# Designing a nanobody against FilI

The target was the methanogenesis regulatory histidine kinase FilI of Methanothrix harundinacea.

Target sequence, possibly a single domain: RDRLLSASAAASYSLLVNYDIDQIIIDVLQLLGEAVEADRAYIFENQTVDGEVLMSQRYEWTKGEVEPQINNPVLQSLPYHPDSSTFYEIISRGRPYVGLVKDLPESERAYLAPQGIVSILIVPIFVEDRLWGFIGFDDCHRERFWSNGEISVLQVAAGSIGGAFIR

Starting nanobody, numbered sequentially along the chain: DVQLVESGGGLVQPGGSLRLSCAASGFTFSRYYVGWFRQAPGKEREFIGAISTSGGSTYYAVSEKGRFTISRDNSKNTLYLQMNSLRPEDTAVYYCAASYYWTDYSDYDYWGQGTLVTVSS

Predicted starting complex, target first:
Amino acid sequence: RDRLLSASAAASYSLLVNYDIDQIIIDVLQLLGEAVEADRAYIFENQTVDGEVLMSQRYEWTKGEVEPQINNPVLQSLPYHPDSSTFYEIISRGRPYVGLVKDLPESERAYLAPQGIVSILIVPIFVEDRLWGFIGFDDCHRERFWSNGEISVLQVAAGSIGGAFIR
Amino acid sequence: DVQLVESGGGLVQPGGSLRLSCAASGFTFSRYYVGWFRQAPGKEREFIGAISTSGGSTYYAVSEKGRFTISRDNSKNTLYLQMNSLRPEDTAVYYCAASYYWTDYSDYDYWGQGTLVTVSS
Repeated sequence: RDRLLSASAAASYSLLVNYDIDQIIIDVLQLLGEAVEADRAYIFENQTVDGEVLMSQRYEWTKGEVEPQINNPVLQSLPYHPDSSTFYEIISRGRPYVGLVKDLPESERAYLAPQGIVSILIVPIFVEDRLWGFIGFDDCHRERFWSNGEISVLQVAAGSIGGAFIR
Repeated sequence: DVQLVESGGGLVQPGGSLRLSCAASGFTFSRYYVGWFRQAPGKEREFIGAISTSGGSTYYAVSEKGRFTISRDNSKNTLYLQMNSLRPEDTAVYYCAASYYWTDYSDYDYWGQGTLVTVSS
């Protein structure tokens, strides 16, 4: 917990003072991912195409030998499927999406299980009151429990990331 | 209508044991993470622990120190809390709750009415 608070503060400071947004985001993902002991940390960006909201993975950090997903074409222009999934409804309201992959709806398991994800935490990123995208954290080894303290700190970090994208 | 109904509370002497039950109805119990909370008079509600949808994983707050066991029976839509080695500081109203999330986050979706446990010498 103490390590996560320190990492969040350092991430927020880096986002405030540096101008190379792409490199800073990668450094922030590493800092946060290591602090929560995740196997992957990543950011997805939303885009609207013909009135449909799609998500695409833009940034990733991986721990050690965990297989990267940054070049996985399945994770580009991916629809939320709001009629068959509650994911968009949950995160668009500012709520974190948290759970064990085995317990998630089939529509989400189809994309998450092949990545080797066992436990997932998703925190929405808002820019000017719009759901810009989200930051996510994977545990690929354990049915990891995500505490309220961890989620709260990561929600603050997501806000800082959203602020950096405004600039 | 969604209901979570706790039972099994009562008066017990220090060092004793109690088993609480929580009967669920009105929602698909097996799709939810379920857990136990308690609230002593004048204190904030405290997370005790939670169990995954299948019962394969459990999480306990450090404060219970191995005295409590959470289990579930999805065929009976029931959550259980076995409490051993009870102490006067365990005196509280005990609540079961259901969440779509695997977390101790206080915004659980459904809550029971509570059952009183009194530990008194």

Every structure and binding outcome here was predicted by computation, and nothing was measured.

## Y to A at position 33, S to R at 57, S to Y at 106

The first candidate changed one residue in each binding loop: Y33 in CDR1, S57 in CDR2 and S106 in CDR3. Their contacts were unknown, because the starting nanobody could not be placed reliably on the target. The variant showed slightly reduced predicted binding. Its placement was uncertain too, leaving no structural explanation, and the starting design remained the parent.

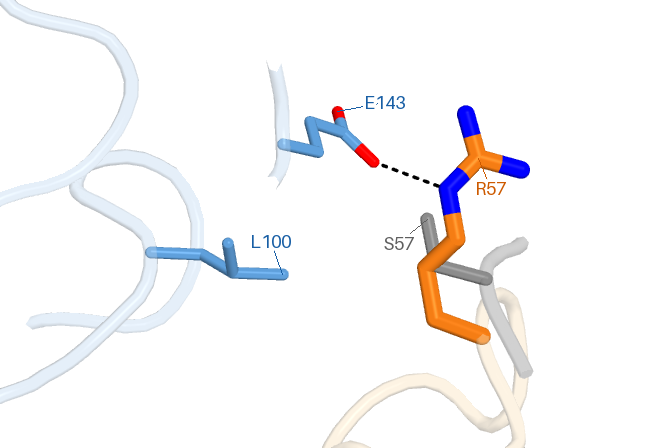
S to R at binder position 57, with the old side chain gray, the new one orange, and target L100 and E143 blue. Dashes in these pictures mark polar contacts in a single prediction; the text goes by what most predictions agree on, which may be fewer bonds.

## Y to H at position 33

Next, binder Y33 alone, still without known partners, became the smaller, more polar histidine. With this substitution, the nanobody was expected to grip more loosely than the parent. Neither had a trustworthy pose to tell us why, and the change was dropped.

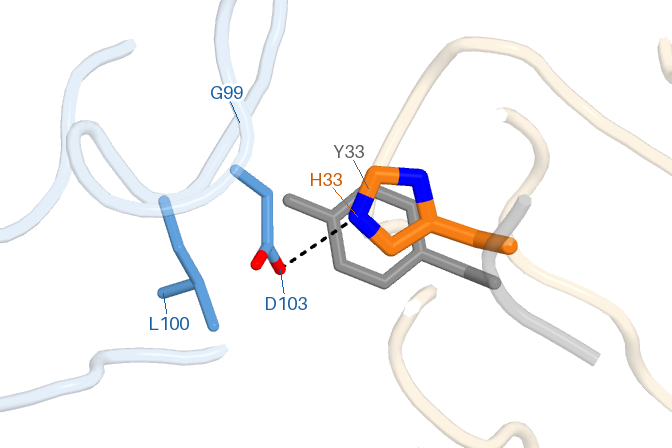
Y to H at binder position 33, with target G99, L100 and D103.

## V to D at position 62, S to Y at 106

This candidate changed framework V62 and CDR3's S106, whose contacts were likewise unknown. Binding was modelled for the pair, which helped greatly, and the candidate became the parent.

Now we had a credible pose. Binder Y106 lay against target R95 and P96 and hydrogen-bonded to the P96 backbone, while binder D62 made no consistent contact. A tyrosine offers a broad ring and a far-reaching hydroxyl, so it plausibly supplied an anchor that serine could not, although neither substitution was tried alone.

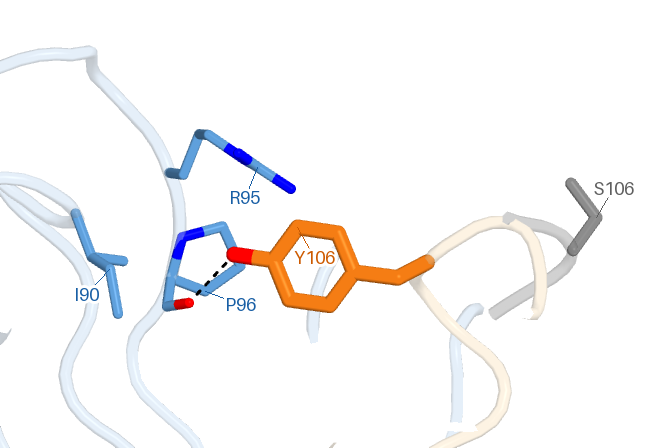
S to Y at binder position 106, the old binder overlaid on the new pose, with target I90, R95 and P96.

## Y to H at position 33, alongside D62 and Y106

In this parent, binder Y33 rested against target L100 and D103 and hydrogen-bonded to D103. The histidine variant showed reduced predicted binding and was set aside.

H33 kept the hydrogen bond but lost the packing, and binder T53 lost its own bond to target D103. New contacts, from binder Y100 to the target's D103 backbone and binder Y106 to target V98, apparently did not compensate.

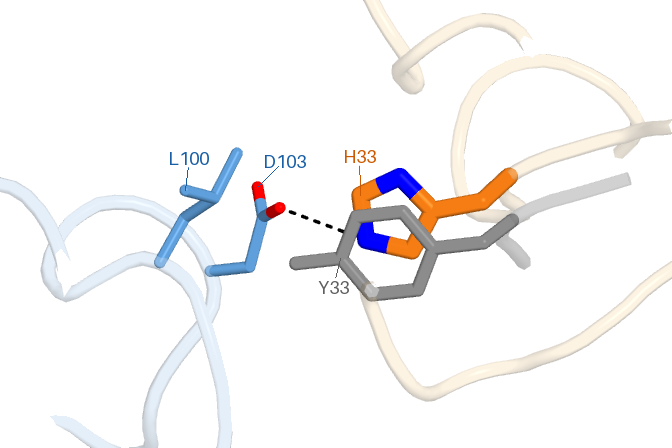
Y to H at binder position 33, with target L100 and D103.

## Y to Q at position 100

Here glutamine replaced CDR3's Y100, which had no lasting contact with the target. Once this was done, the nanobody was predicted to grip more tightly, and Q100 was carried forward. Glutamine found no regular partner either, so the contacts did not explain the gain.

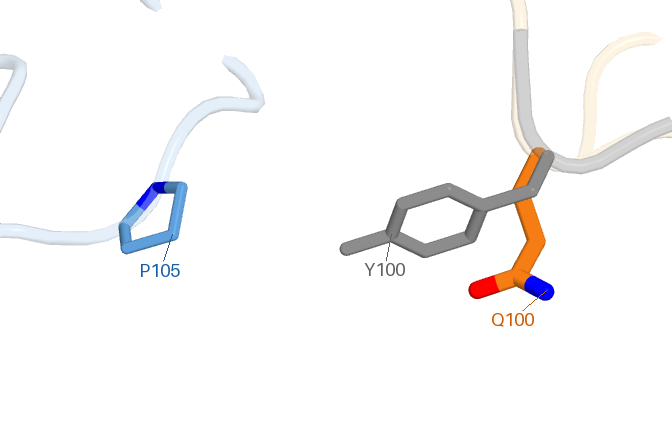
Y to Q at binder position 100, with target P105.

## Y to H at position 33, T to D at 53, S to T at 99, Q to K at 100, D to E at 107

Before these substitutions, binder Y33 leaned on target L100 and bonded to D103, while CDR2's T53 grazed target K102 and D103. The three CDR3 residues had no stable partners. Binding was computed for the set, which made little difference, and the parent stayed.

H33 retained only the hydrogen bond. Binder D53 formed a salt bridge with target K102 but sat near the negatively charged D103, which binder K100 brushed. Binder Y106 shifted its packing from target R95 and P96 to V98, bonding to that backbone, and binder D104 met target S147. Gains and losses may have cancelled.

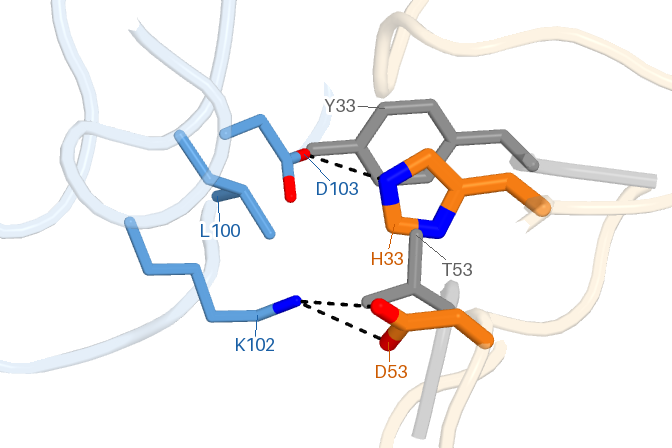
Y to H at binder position 33 and T to D at 53, with target L100, K102 and D103.

## Y to T at position 33, D to V at 62, Q to R at 100

Of these binder residues, Y33 held target L100 and D103, framework D62 skimmed target R1, and Q100 had no steady partner. The variant showed reduced binding in the prediction and was discarded.

None of the replacements engaged the target consistently, though binder Y106 gained packing against target V98. Losing Y33's contacts was a likely cost, but the other substitutions could have contributed.

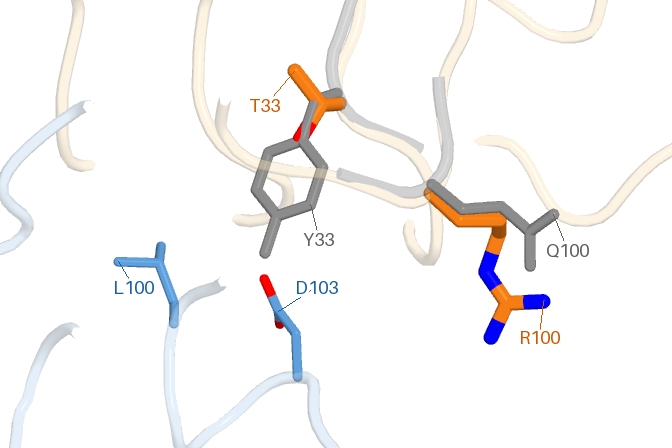
Y to T at binder position 33 and Q to R at 100, with target L100 and D103.

## Y to A at position 33, V to M at 34, Q to R at 100

This candidate changed binder Y33, with its contacts to target L100 and D103, plus two residues without steady contacts, CDR1's V34 and CDR3's Q100. So altered, the nanobody was expected to hold more loosely, and the parent was kept.

None of the new residues found a lasting partner. Alanine, like threonine, was probably too short to stand in for tyrosine, although both candidates also carried R100, so the cause was not isolated.

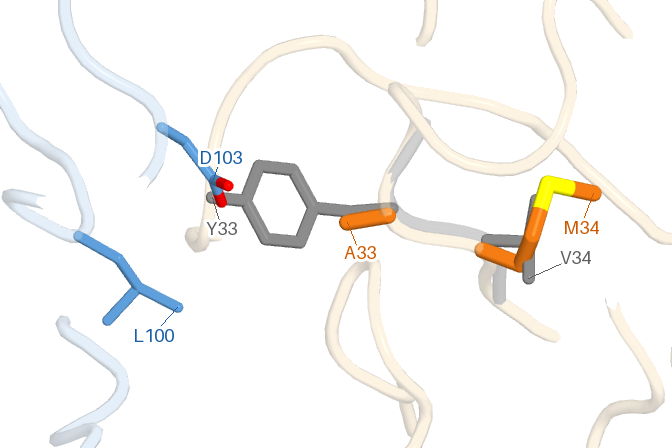
Y to A at binder position 33 and V to M at 34, with target L100 and D103.

## R to S at position 31

R31 in CDR1 made no persistent target contact. Binding was modelled for serine there, which neither helped nor hurt, and the parent stood. S31 was equally uninvolved, suggesting that the interface did not depend on this long, positive side chain.

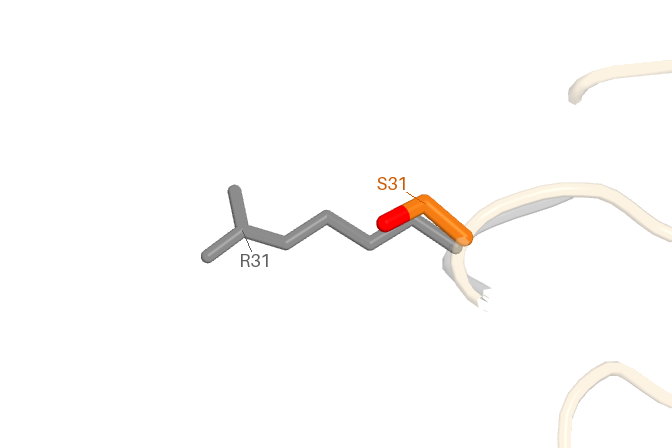
R to S at binder position 31, with no target residue near enough to draw.

## Q to P at position 100, D to E at 107

Neither Q100 nor D107 in CDR3 contacted the target steadily. The double variant showed essentially unchanged predicted binding and was not adopted. The replacements also lacked stable contacts, and the loop seemed to tolerate both a rigid proline and a longer acid.

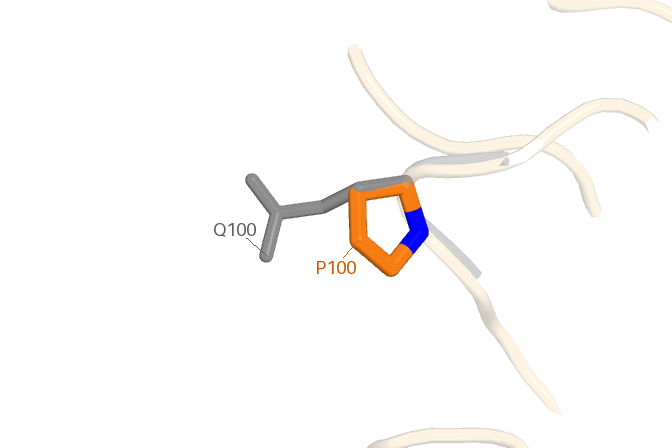
Q to P at binder position 100, with no target residue near enough to draw.

## Y to H at position 33, T to D at 53, Q to P at 100, D to E at 107

Those two CDR3 substitutions now joined changes at binder Y33, which contacted target L100 and D103, and binder T53, which grazed target K102 and D103. With all four made, the nanobody was predicted to grip slightly more tightly, and it became the parent.

H33 bonded to target D103, which binder P100 brushed. Binder D53 paired with target K102, despite like charges nearby on D103 and E143. In CDR3, W102 gained packing on target E143, and Y106 traded packing on target P96 for packing and a backbone bond at V98. Binder Y105 stopped packing against target Q155. The small gain may have reflected this overall readjustment, and no single substitution could be credited.

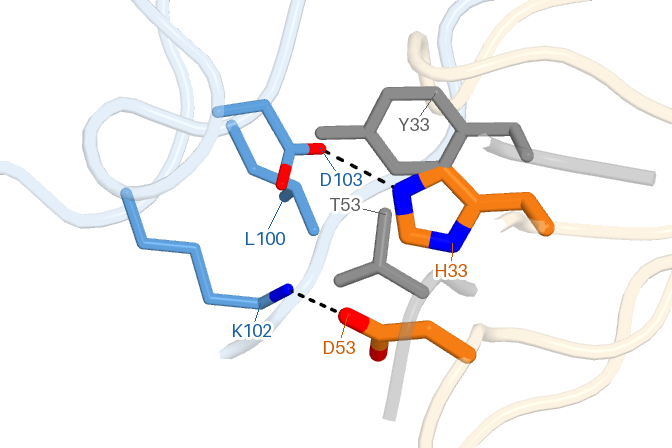
Y to H at binder position 33 and T to D at 53, with target L100, K102 and D103.

## V to M at position 34, S to R at 54, P to K at 100

Binder V34 and CDR2's S54 had no regular partners, while P100 lightly touched target D103. Binding was computed for the trio, which had no clear effect, so the parent remained.

K100 made the same light touch, and binder A50 gained packing on target F145. M34 and R54 stayed unengaged, which probably explained why their extra bulk mattered little.

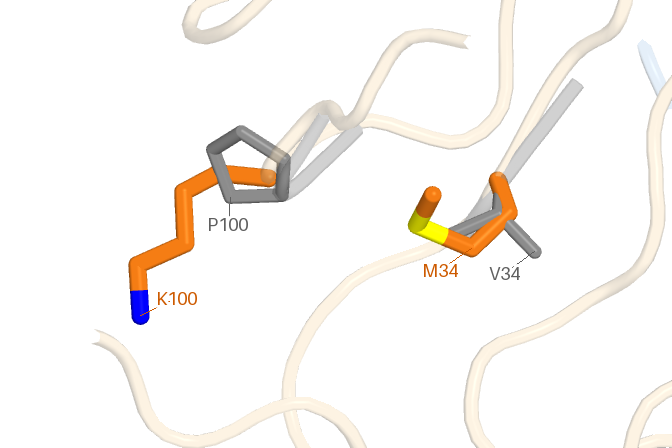
P to K at binder position 100 and V to M at 34, with no target residue near enough to draw.

## V to M at position 34, S to T at 99, P to K at 100

Among binder V34, S99 and P100, only the proline had even a slight contact, with target D103. The variant showed about the same predicted binding and was not kept.

Again K100 only brushed target D103. Binder A50 picked up target F145 while binder W102 lost its packing on target E143, perhaps an even exchange.

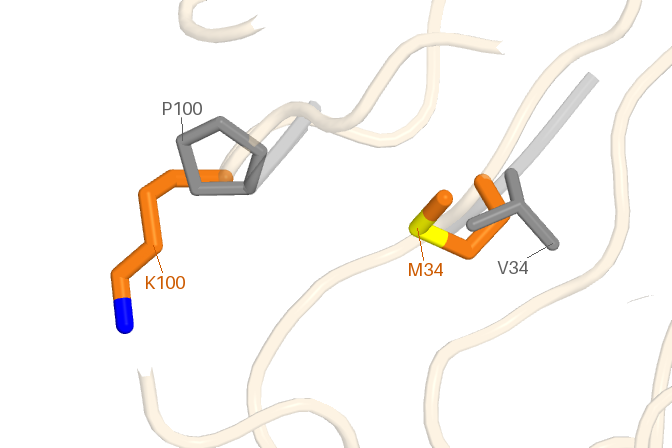
P to K at binder position 100 and V to M at 34, shown without target residues.

## V to M at position 34, D to T at 53, P to K at 100

Here the same substitutions at 34 and 100 accompanied one at binder D53, which bridged to target K102 beside the acidic D103 and E143. The nanobody was expected to grip about as tightly as the parent, which was retained.

T53 merely grazed target K102, K100 brushed target D103, and binder W102 no longer packed on target E143. The salt bridge thus seemed dispensable, possibly because removing the aspartate relieved repulsion as well as removing attraction.

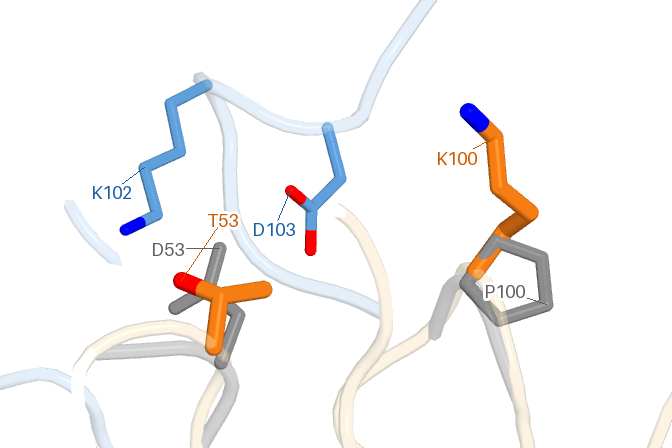
D to T at binder position 53 and P to K at 100, with target K102 and D103.

## What the predictions favored

The best design carried Y to H at position 33, T to D at 53, V to D at 62, Y to P at 100, S to Y at 106 and D to E at 107. Its predicted binding was far better than the start's, with a confidently modelled interface.

Final sequence: DVQLVESGGGLVQPGGSLRLSCAASGFTFSRYHVGWFRQAPGKEREFIGAISDSGGSTYYADSEKGRFTISRDNSKNTLYLQMNSLRPEDTAVYYCAASPYWTDYYEYDYWGQGTLVTVSS

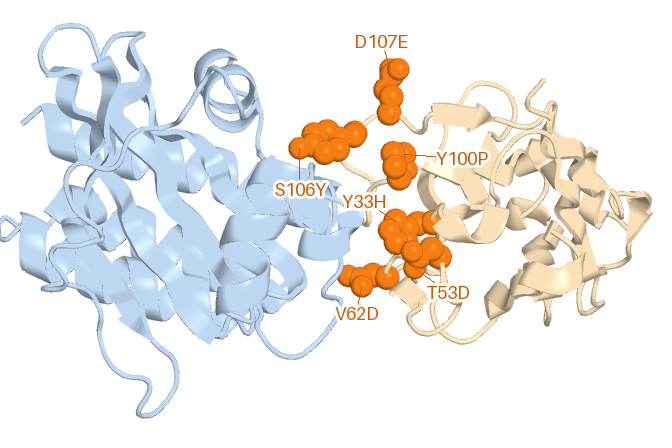
The final complex, with the target pale blue, the binder pale orange and substituted side chains as orange spheres.

So what did FilI want? The predictions favored a CDR3 that combined aromatic packing with hydrogen bonds to the target's backbone. Binder Y106 lay on target R95 and V98 and bonded to the backbones of P96 and V98. Binder W102 covered target L100, E143 and F145, while binder Y105 met target P96, N148 and I151 and bonded to Q155. Binder W102 and the small, polar T103 and D104 bonded to the target backbone at E143, W146 and N148, respectively. Outside that loop, the binder's aromatic F47 and Y59 pressed on target F145, and its S57 bonded to target E143. Positions 47, 59 and 102 to 105 were never varied, so their importance rested on contacts alone.

At binder position 33, the predictions favored a side chain able to hydrogen-bond to target D103. Tyrosine beat histidine in direct comparisons, histidine held up only alongside other substitutions, and candidates with alanine or threonine all fell behind. At position 100, glutamine beat tyrosine, proline and lysine were tolerated, and arginine appeared only in candidates predicted to be weaker. Overall, the models argued against short side chains at 33, against tyrosine at 100, and against counting on an acid at 53, where the target's lysine had acidic neighbours.